Designing a minibinder against a Campylobacter mercury transporter

The target is a mercury transporter from Campylobacter, or possibly one domain of it.

Target sequence: MRKFIIILLFCSSVFANKTYEIKVDGMHCPLCTAMVRGAVLKVKGIIKARATLDDKMLRVEAEDSVEKQSILDAIATTGYKGEFIE

Starting binder sequence: SDFYERAYRFFKENMEEWSLEELKEVLEEIEEFYESASEEAKEKIKKIIELIKEFIKKKEEES

The two are predicted to dock like this:
Amino acid sequence: MRKFIIILLFCSSVFANKTYEIKVDGMHCPLCTAMVRGAVLKVKGIIKARATLDDKMLRVEAEDSVEKQSILDAIATTGYKGEFIE
Amino acid sequence: SDFYERAYRFFKENMEEWSLEELKEVLEEIEEFYESASEEAKEKIKKIIELIKEFIKKKEEES
Repeated sequence: MRKFIIILLFCSSVFANKTYEIKVDGMHCPLCTAMVRGAVLKVKGIIKARATLDDKMLRVEAEDSVEKQSILDAIATTGYKGEFIE
Repeated sequence: SDFYERAYRFFKENMEEWSLEELKEVLEEIEEFYESASEEAKEKIKKIIELIKEFIKKKEEES
């Protein structure tokens, strides 16, 4: 008895967005947060960027294909330095 | 030379790609900052506010 096995690729590939938390100690005012958010939003695949001054955190929603170094490089263009929180 | 001029240049060079929602959100935050700023800083912050409003107007006219 011969059966043709049709290998259907399961949509088990994860296309889930990722959320990153990045410490940006240099953000001290709304101009700083706006610049950092704006720089990160230019990176292809970034969906959302939110900054809070209370804890100096940037929260970034990005497509899974986005490289973390691209986010750090974008932040650096503002003159600030980011560090990912593990 | 100073922080406000650097911020102004940054916004002018980068806000064209921002969504209307992002521009309006940033405007609200910076307007609140304006209200609490020193008199010297208010003049510089006002230039940035006017720039953001110009970008908002452009995007609204494109829709």

All structures and outcomes here are computed predictions, untested by experiment.

With F11L in helix 1 and I48Q in helix 3, the binder's predicted affinity falls below that of the starting sequence, our working design. Binder F11 lies against target L31, A34 and M35, and binder I48 also meets L31. A smaller side chain and a polar one probably cover this nonpolar patch less well, but the variant cannot be placed reliably on the target. Neither substitution is kept.

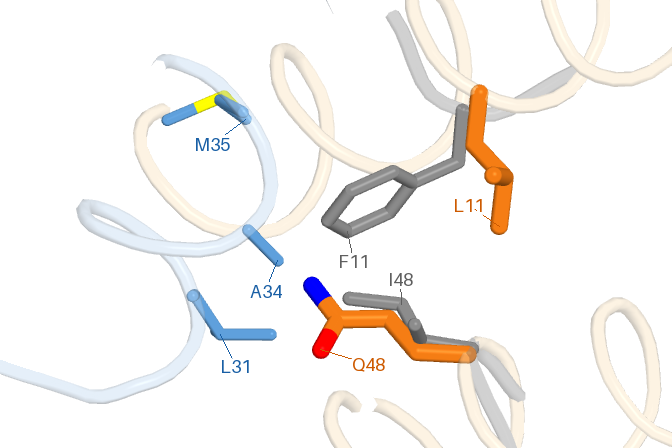
F11L and I48Q are overlaid on the earlier pose near target L31, A34 and M35, with old side chains gray, new ones orange and target residues blue. These views use one predicted model apiece and draw its polar contacts as dashes; the text follows the consensus of the predictions, so the two can differ.

With E22D and E25W in helix 2, the binder is predicted to bind less tightly. The shorter D22 pairs with target R37 and R50 but no longer reaches L41. W25 rests on target R50, giving up the glutamate's salt bridges to both arginines, and binder E29 loses its bridge to R37. The lost charge pairing may explain the decline.

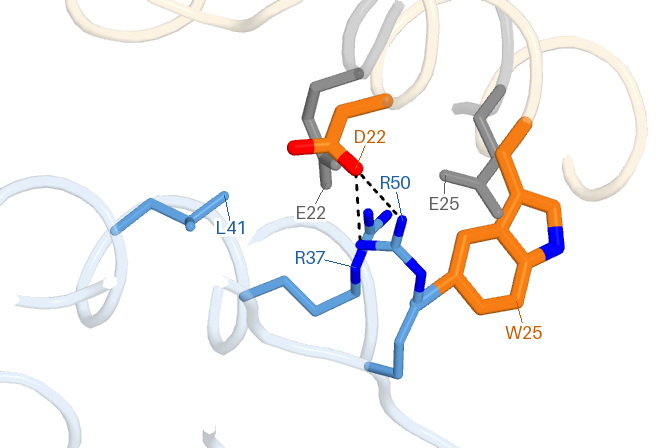
E22D and E25W are shown with target R37, L41 and R50.

The next design carries E22N and F33L, both in helix 2, and its computed binding is weaker than the working design's. N22 stays against target L41 but, being neutral, cannot form the salt bridge to R37. L33 retains target P30 and L31 while losing C29. Either loss could be responsible.

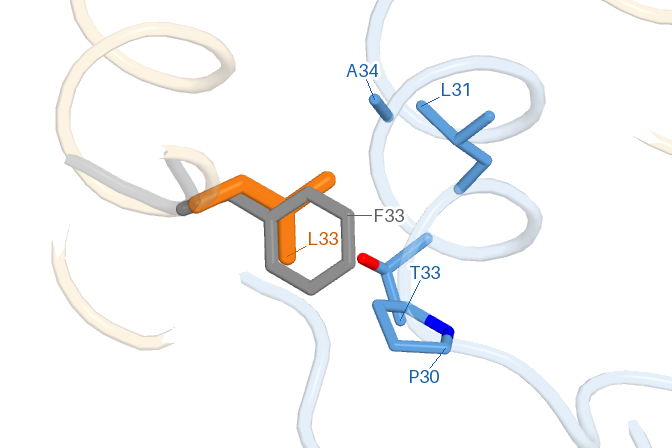
F33L is shown near target P30, L31, T33 and A34, with the old binder overlaid on the new pose.

The binder bearing W18Y and I52A is expected to stick less well than the working design. In the loop, Y18 keeps the tryptophan's contact with target G38 and adds K42, which also gains a salt bridge from binder E17. Position 52, in helix 3, has no lasting target contact before or after. These contacts do not explain the decline, though trimming I52 might loosen the binder's own fold.

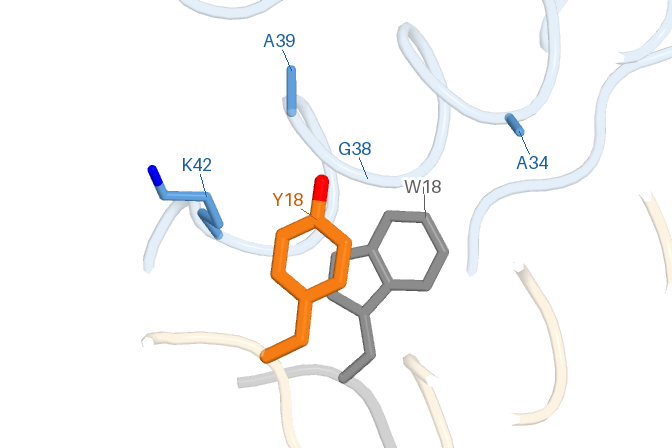
W18Y is shown with target A34, G38, A39 and K42.

For F10V with F11W, predicted affinity decreases. The original helix 1 phenylalanines share target M35, with F10 extending to A39 and T78 and F11 to L31 and A34. Valine may be too short and tryptophan too bulky for this surface, although the variant's placement is too uncertain to tell.

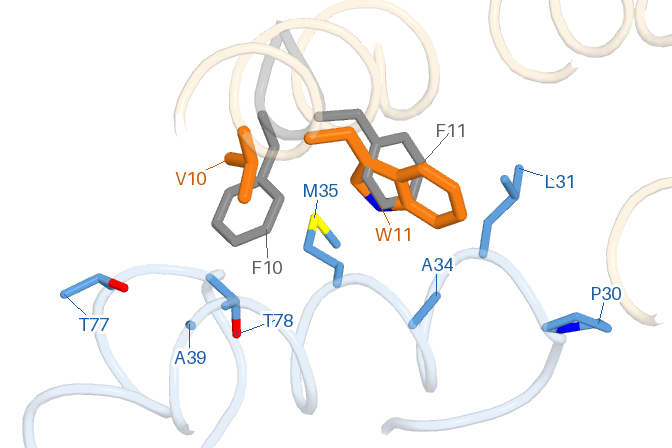
F10V and F11W are shown with target residues including L31, A34, M35, A39 and T78.

With F3Y and I30K, the binder is modelled as binding far less tightly. Binder F3, in helix 1, covers target C29, L31, C32 and M35, while I30, in helix 2, touches L31. No dependable arrangement emerges for the variant. Burying a hydroxyl or a charge without a partner is costly, so either substitution could disrupt this nonpolar cluster.

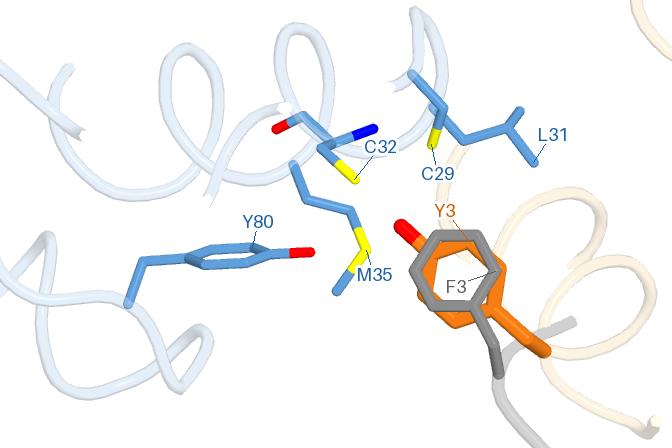
F3Y is shown with target C29, L31, C32, M35 and Y80.

When W18Y is paired with E25D, computed binding is weaker than for the working design. Y18 still sits on target G38. The shorter D25 keeps the salt bridge to target R37 but loses R50, and binder F11 comes away from target L31. Both designs containing W18Y fare worse, yet neither isolates it.

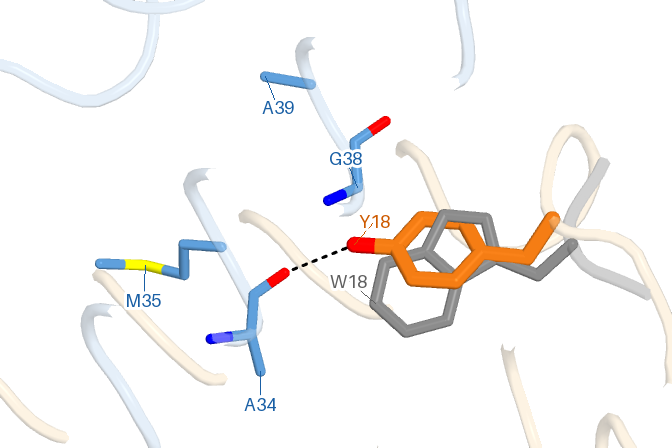
W18Y is shown with target A34, M35, G38 and A39.

The binder bearing R6Y and F33L is predicted to hold the target less well than the working design. In helix 1, R6 only grazes target T78, whereas Y6 settles against M35. L33 again loses target C29, suggesting that leucine lacks the ring's useful reach, although the tyrosine may also contribute.

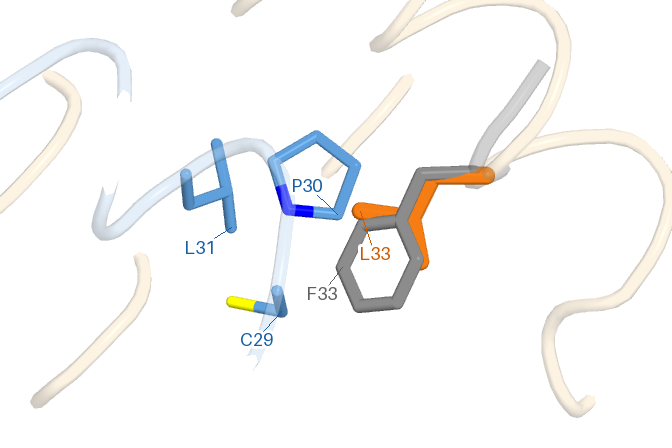
F33L is shown with target C29, P30 and L31.

The predicted affinity of the E17R and E25D variant decreases. Position 17, late in helix 1, only brushes target K42 either way, but arginine brings a like charge toward that lysine. D25 has no stable target contact, and binder E22 loses its bridge to target R37. Weaker pairing with the target's arginines is a plausible cause.

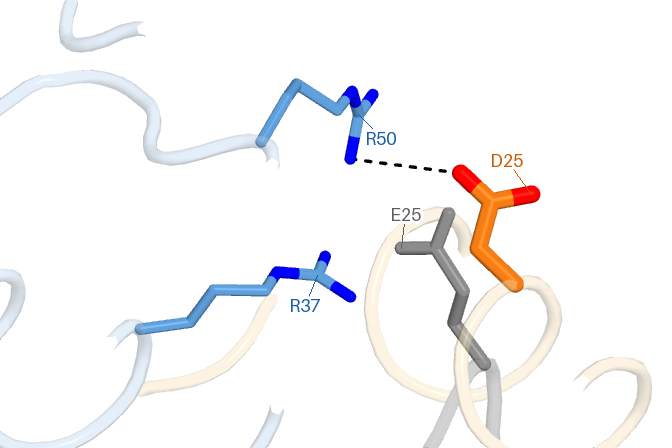
E25D is shown with target R37 and R50.

With Y4M and F10L in helix 1, the binder is expected to bind less tightly. M4 preserves the tyrosine's contact with target L31. L10 keeps target M35 and T78 but misses A39, and binder N14 loses its hydrogen bond to target K42. Nonpolar character alone may be insufficient at position 10.

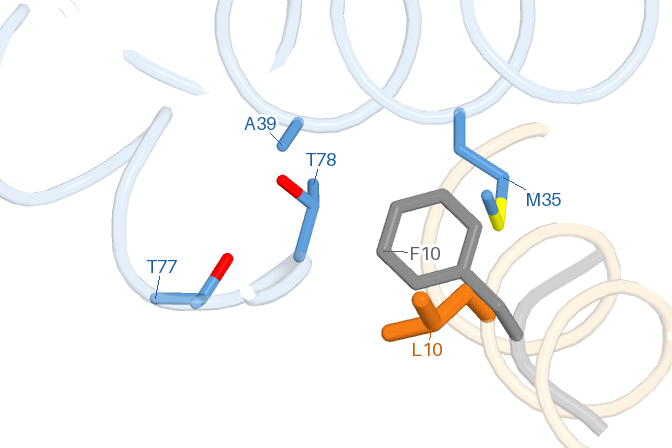
F10L is shown with target M35, A39, T77 and T78.

Next come F10Q and F33L, and modelled binding is weaker than for the working design, which is still the starting sequence. The substitutions remove one ring from target M35, A39 and T78 and another from C29, P30 and L31. Reduced nonpolar coverage is a reasonable inference, but the variant's docking is too doubtful to assign new contacts.

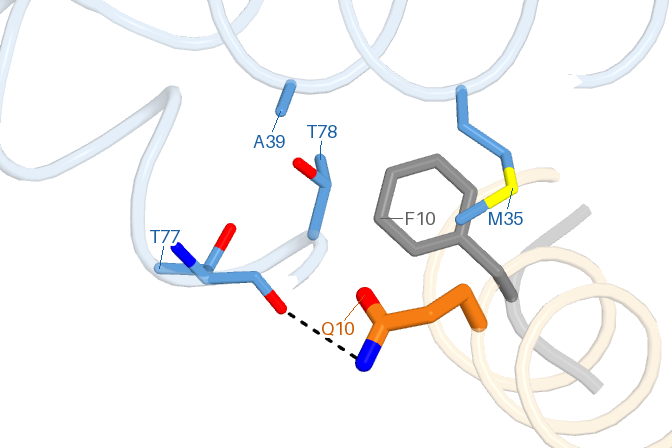
F10Q is shown with target M35, A39, T77 and T78.

The binder bearing E22N and V26T in helix 2 is predicted to stick far better than the working design. N22 stays against target L41 and exchanges the salt bridge to R37 for a hydrogen bond. Where V26 touched target A34, the similarly sized T26 offers a hydroxyl and also hydrogen bonds to R37. Binder W18 gains target K42, while binder E25 loses its bridge to R37.

Well-placed neutral partners may therefore suit this arginine better than a cluster of acids. E22N fared worse alongside F33L, so its effect alone remains unknown. Both substitutions enter the working design.

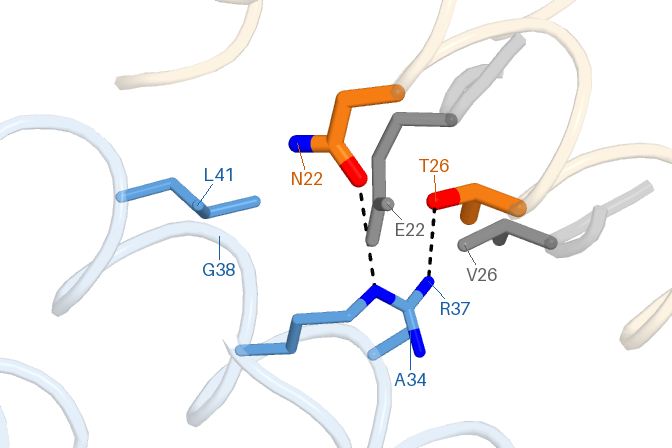
E22N and V26T are shown with target A34, R37, G38 and L41.

For R6Y with E17D, predicted affinity is roughly maintained. In the working design, R6 now hydrogen bonds to target Y80 and the backbone of T78. Y6 keeps the backbone bond and leans on target M35, while D17 forms a salt bridge with K42. Elsewhere, binder N22 switches from target R37 to the G38 backbone, and binder E29 gains T33 and A34, but binder F11 loses L31 and N14 its bond to K42. Gains and losses seem to cancel, and the working design stands.

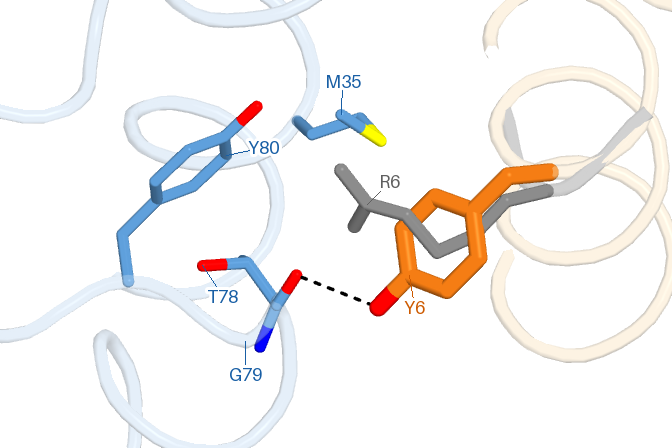
R6Y is shown with target M35, T78, G79 and Y80.

With R6S and E29P, the binder is predicted to bind less tightly. The short S6 loses the hydrogen bonds to target T78 and Y80. P29 gives up a salt bridge to target R37, scarcely reaches P30, and may distort helix 2. Binder E25 regains its bridge to R37, but F11 loses target L31.

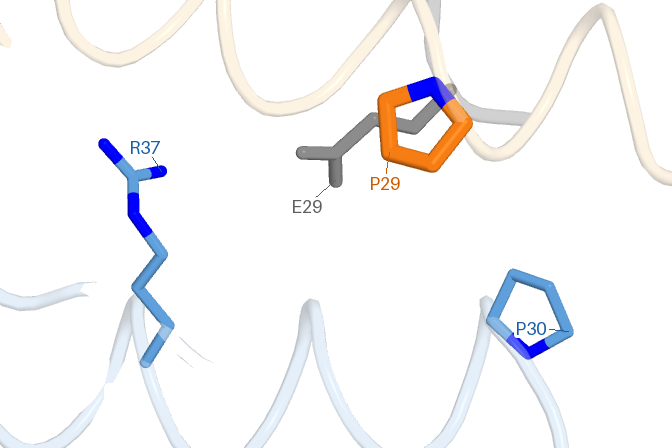
E29P is shown with target P30 and R37.

The design with D2S and E25R is computed to bind more strongly than the working design. Position 2, in helix 1, makes no persistent target contact in either form. E25 was hardly touching target R37, whereas R25 lies against it despite their like charges. Arginines can stack their flat guanidinium groups, which might help here, but an indirect effect of D2S cannot be excluded. Both substitutions are carried forward.

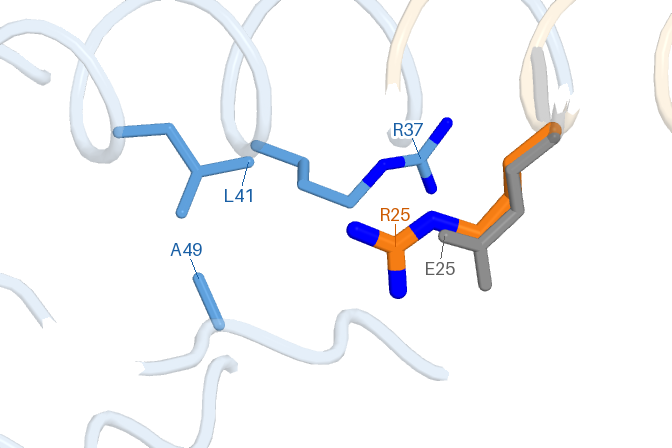
E25R is shown with target R37, L41 and A49.

The binder bearing F3S and E17L is expected to stick far less well than the working design. S3 abandons the ring's contacts with target C29, L31 and C32, and L17 loses the salt bridge that E17 now makes with target K42. Binder A7 picks up L31, but F11 loses it and F33 loses C29, suggesting a wider disturbance of the nonpolar cluster.

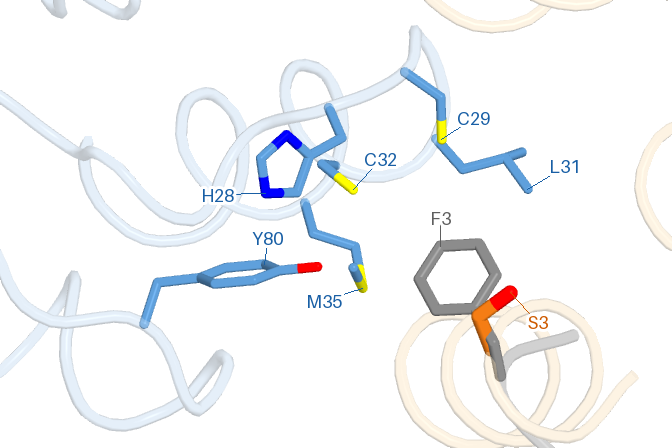
F3S is shown with target residues including C29, L31, C32 and M35.

The predicted affinity of the A7I and I48V variant decreases. In helix 1, I7 adds target L31 to the alanine's contact with M35, but binder F3 and F11 both lose L31, and the shorter V48 only skims it. The larger residue at position 7 may crowd out its neighbours, so a new contact need not be a net gain.

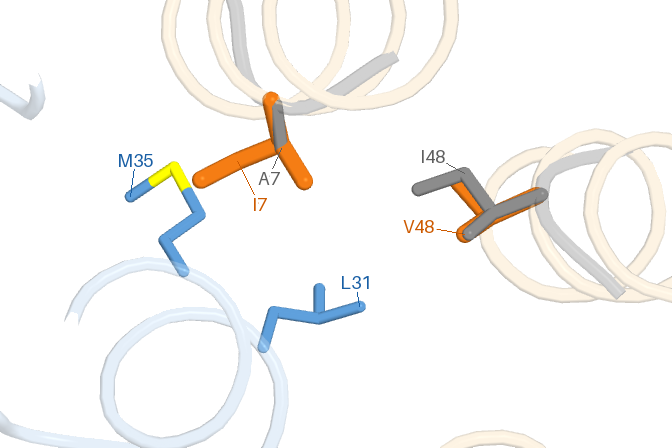
A7I and I48V are shown with target L31 and M35.

With F3N and F11M, the binder is modelled as binding far less tightly. N3 loses target C29, L31 and C32, while M11 loses L31 and only grazes A34 and M35. Binder W18 also leaves target K42. New contacts from binder A7 to L31 and I30 to P30 apparently cannot replace the rings. Neither substitution is kept.

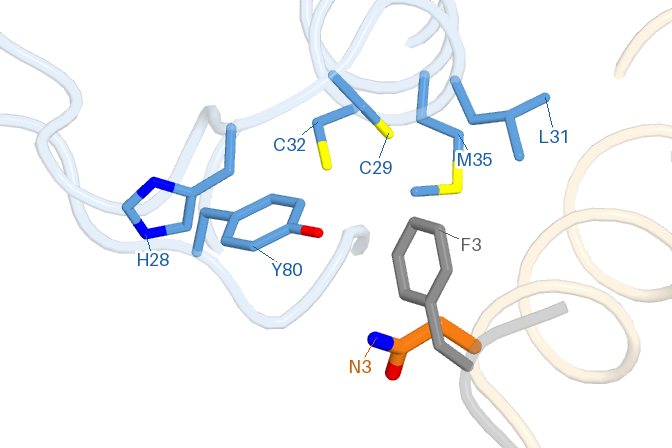
F3N is shown with target residues including C29, L31, C32 and M35.

The best design overall carries D2S, E22N, E25R and V26T. It is predicted to bind far better than the starting sequence, with a confidently modelled interface.

Final binder sequence: SSFYERAYRFFKENMEEWSLENLKRTLEEIEEFYESASEEAKEKIKKIIELIKEFIKKKEEES

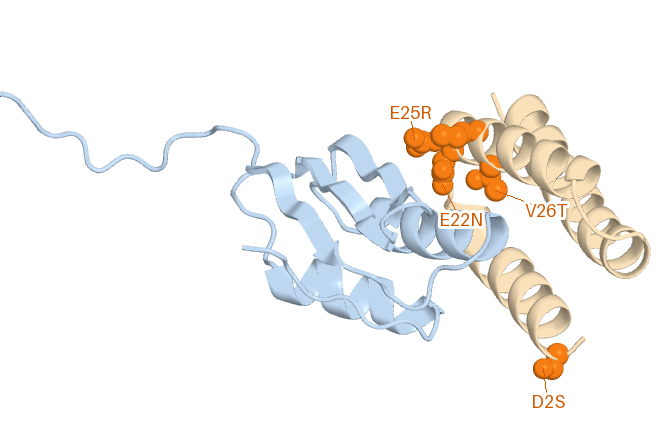
The final complex is shown with the target pale blue, the binder pale orange and the side chains that differ from the start as orange spheres.

The predictions favor broad nonpolar coverage of the target from C29 to M35. Binder F3, F10, F11 and F33 supply aromatic rings, Y4, I30 and I48 help surround target L31, and a small A7 fits against M35. Every design that replaces F3 fares far worse, although each also carries another substitution.

Around this patch, the predictions favor specific polar partners. Target R37 takes hydrogen bonds from the neutral binder residues N22 and T26 and a salt bridge from E29, with R25 alongside. Target K42 meets binder N14, the acidic E17 and the ring of W18, which also covers G38. Binder R6 supplies the long hydrogen-bonding side chain that reaches target T78 and Y80.

As far as paired substitutions can show, the predictions favor avoiding smaller or more polar replacements for the binder's phenylalanines, polar or charged residues at positions 30 and 48, extra bulk at position 7, and proline within helix 2.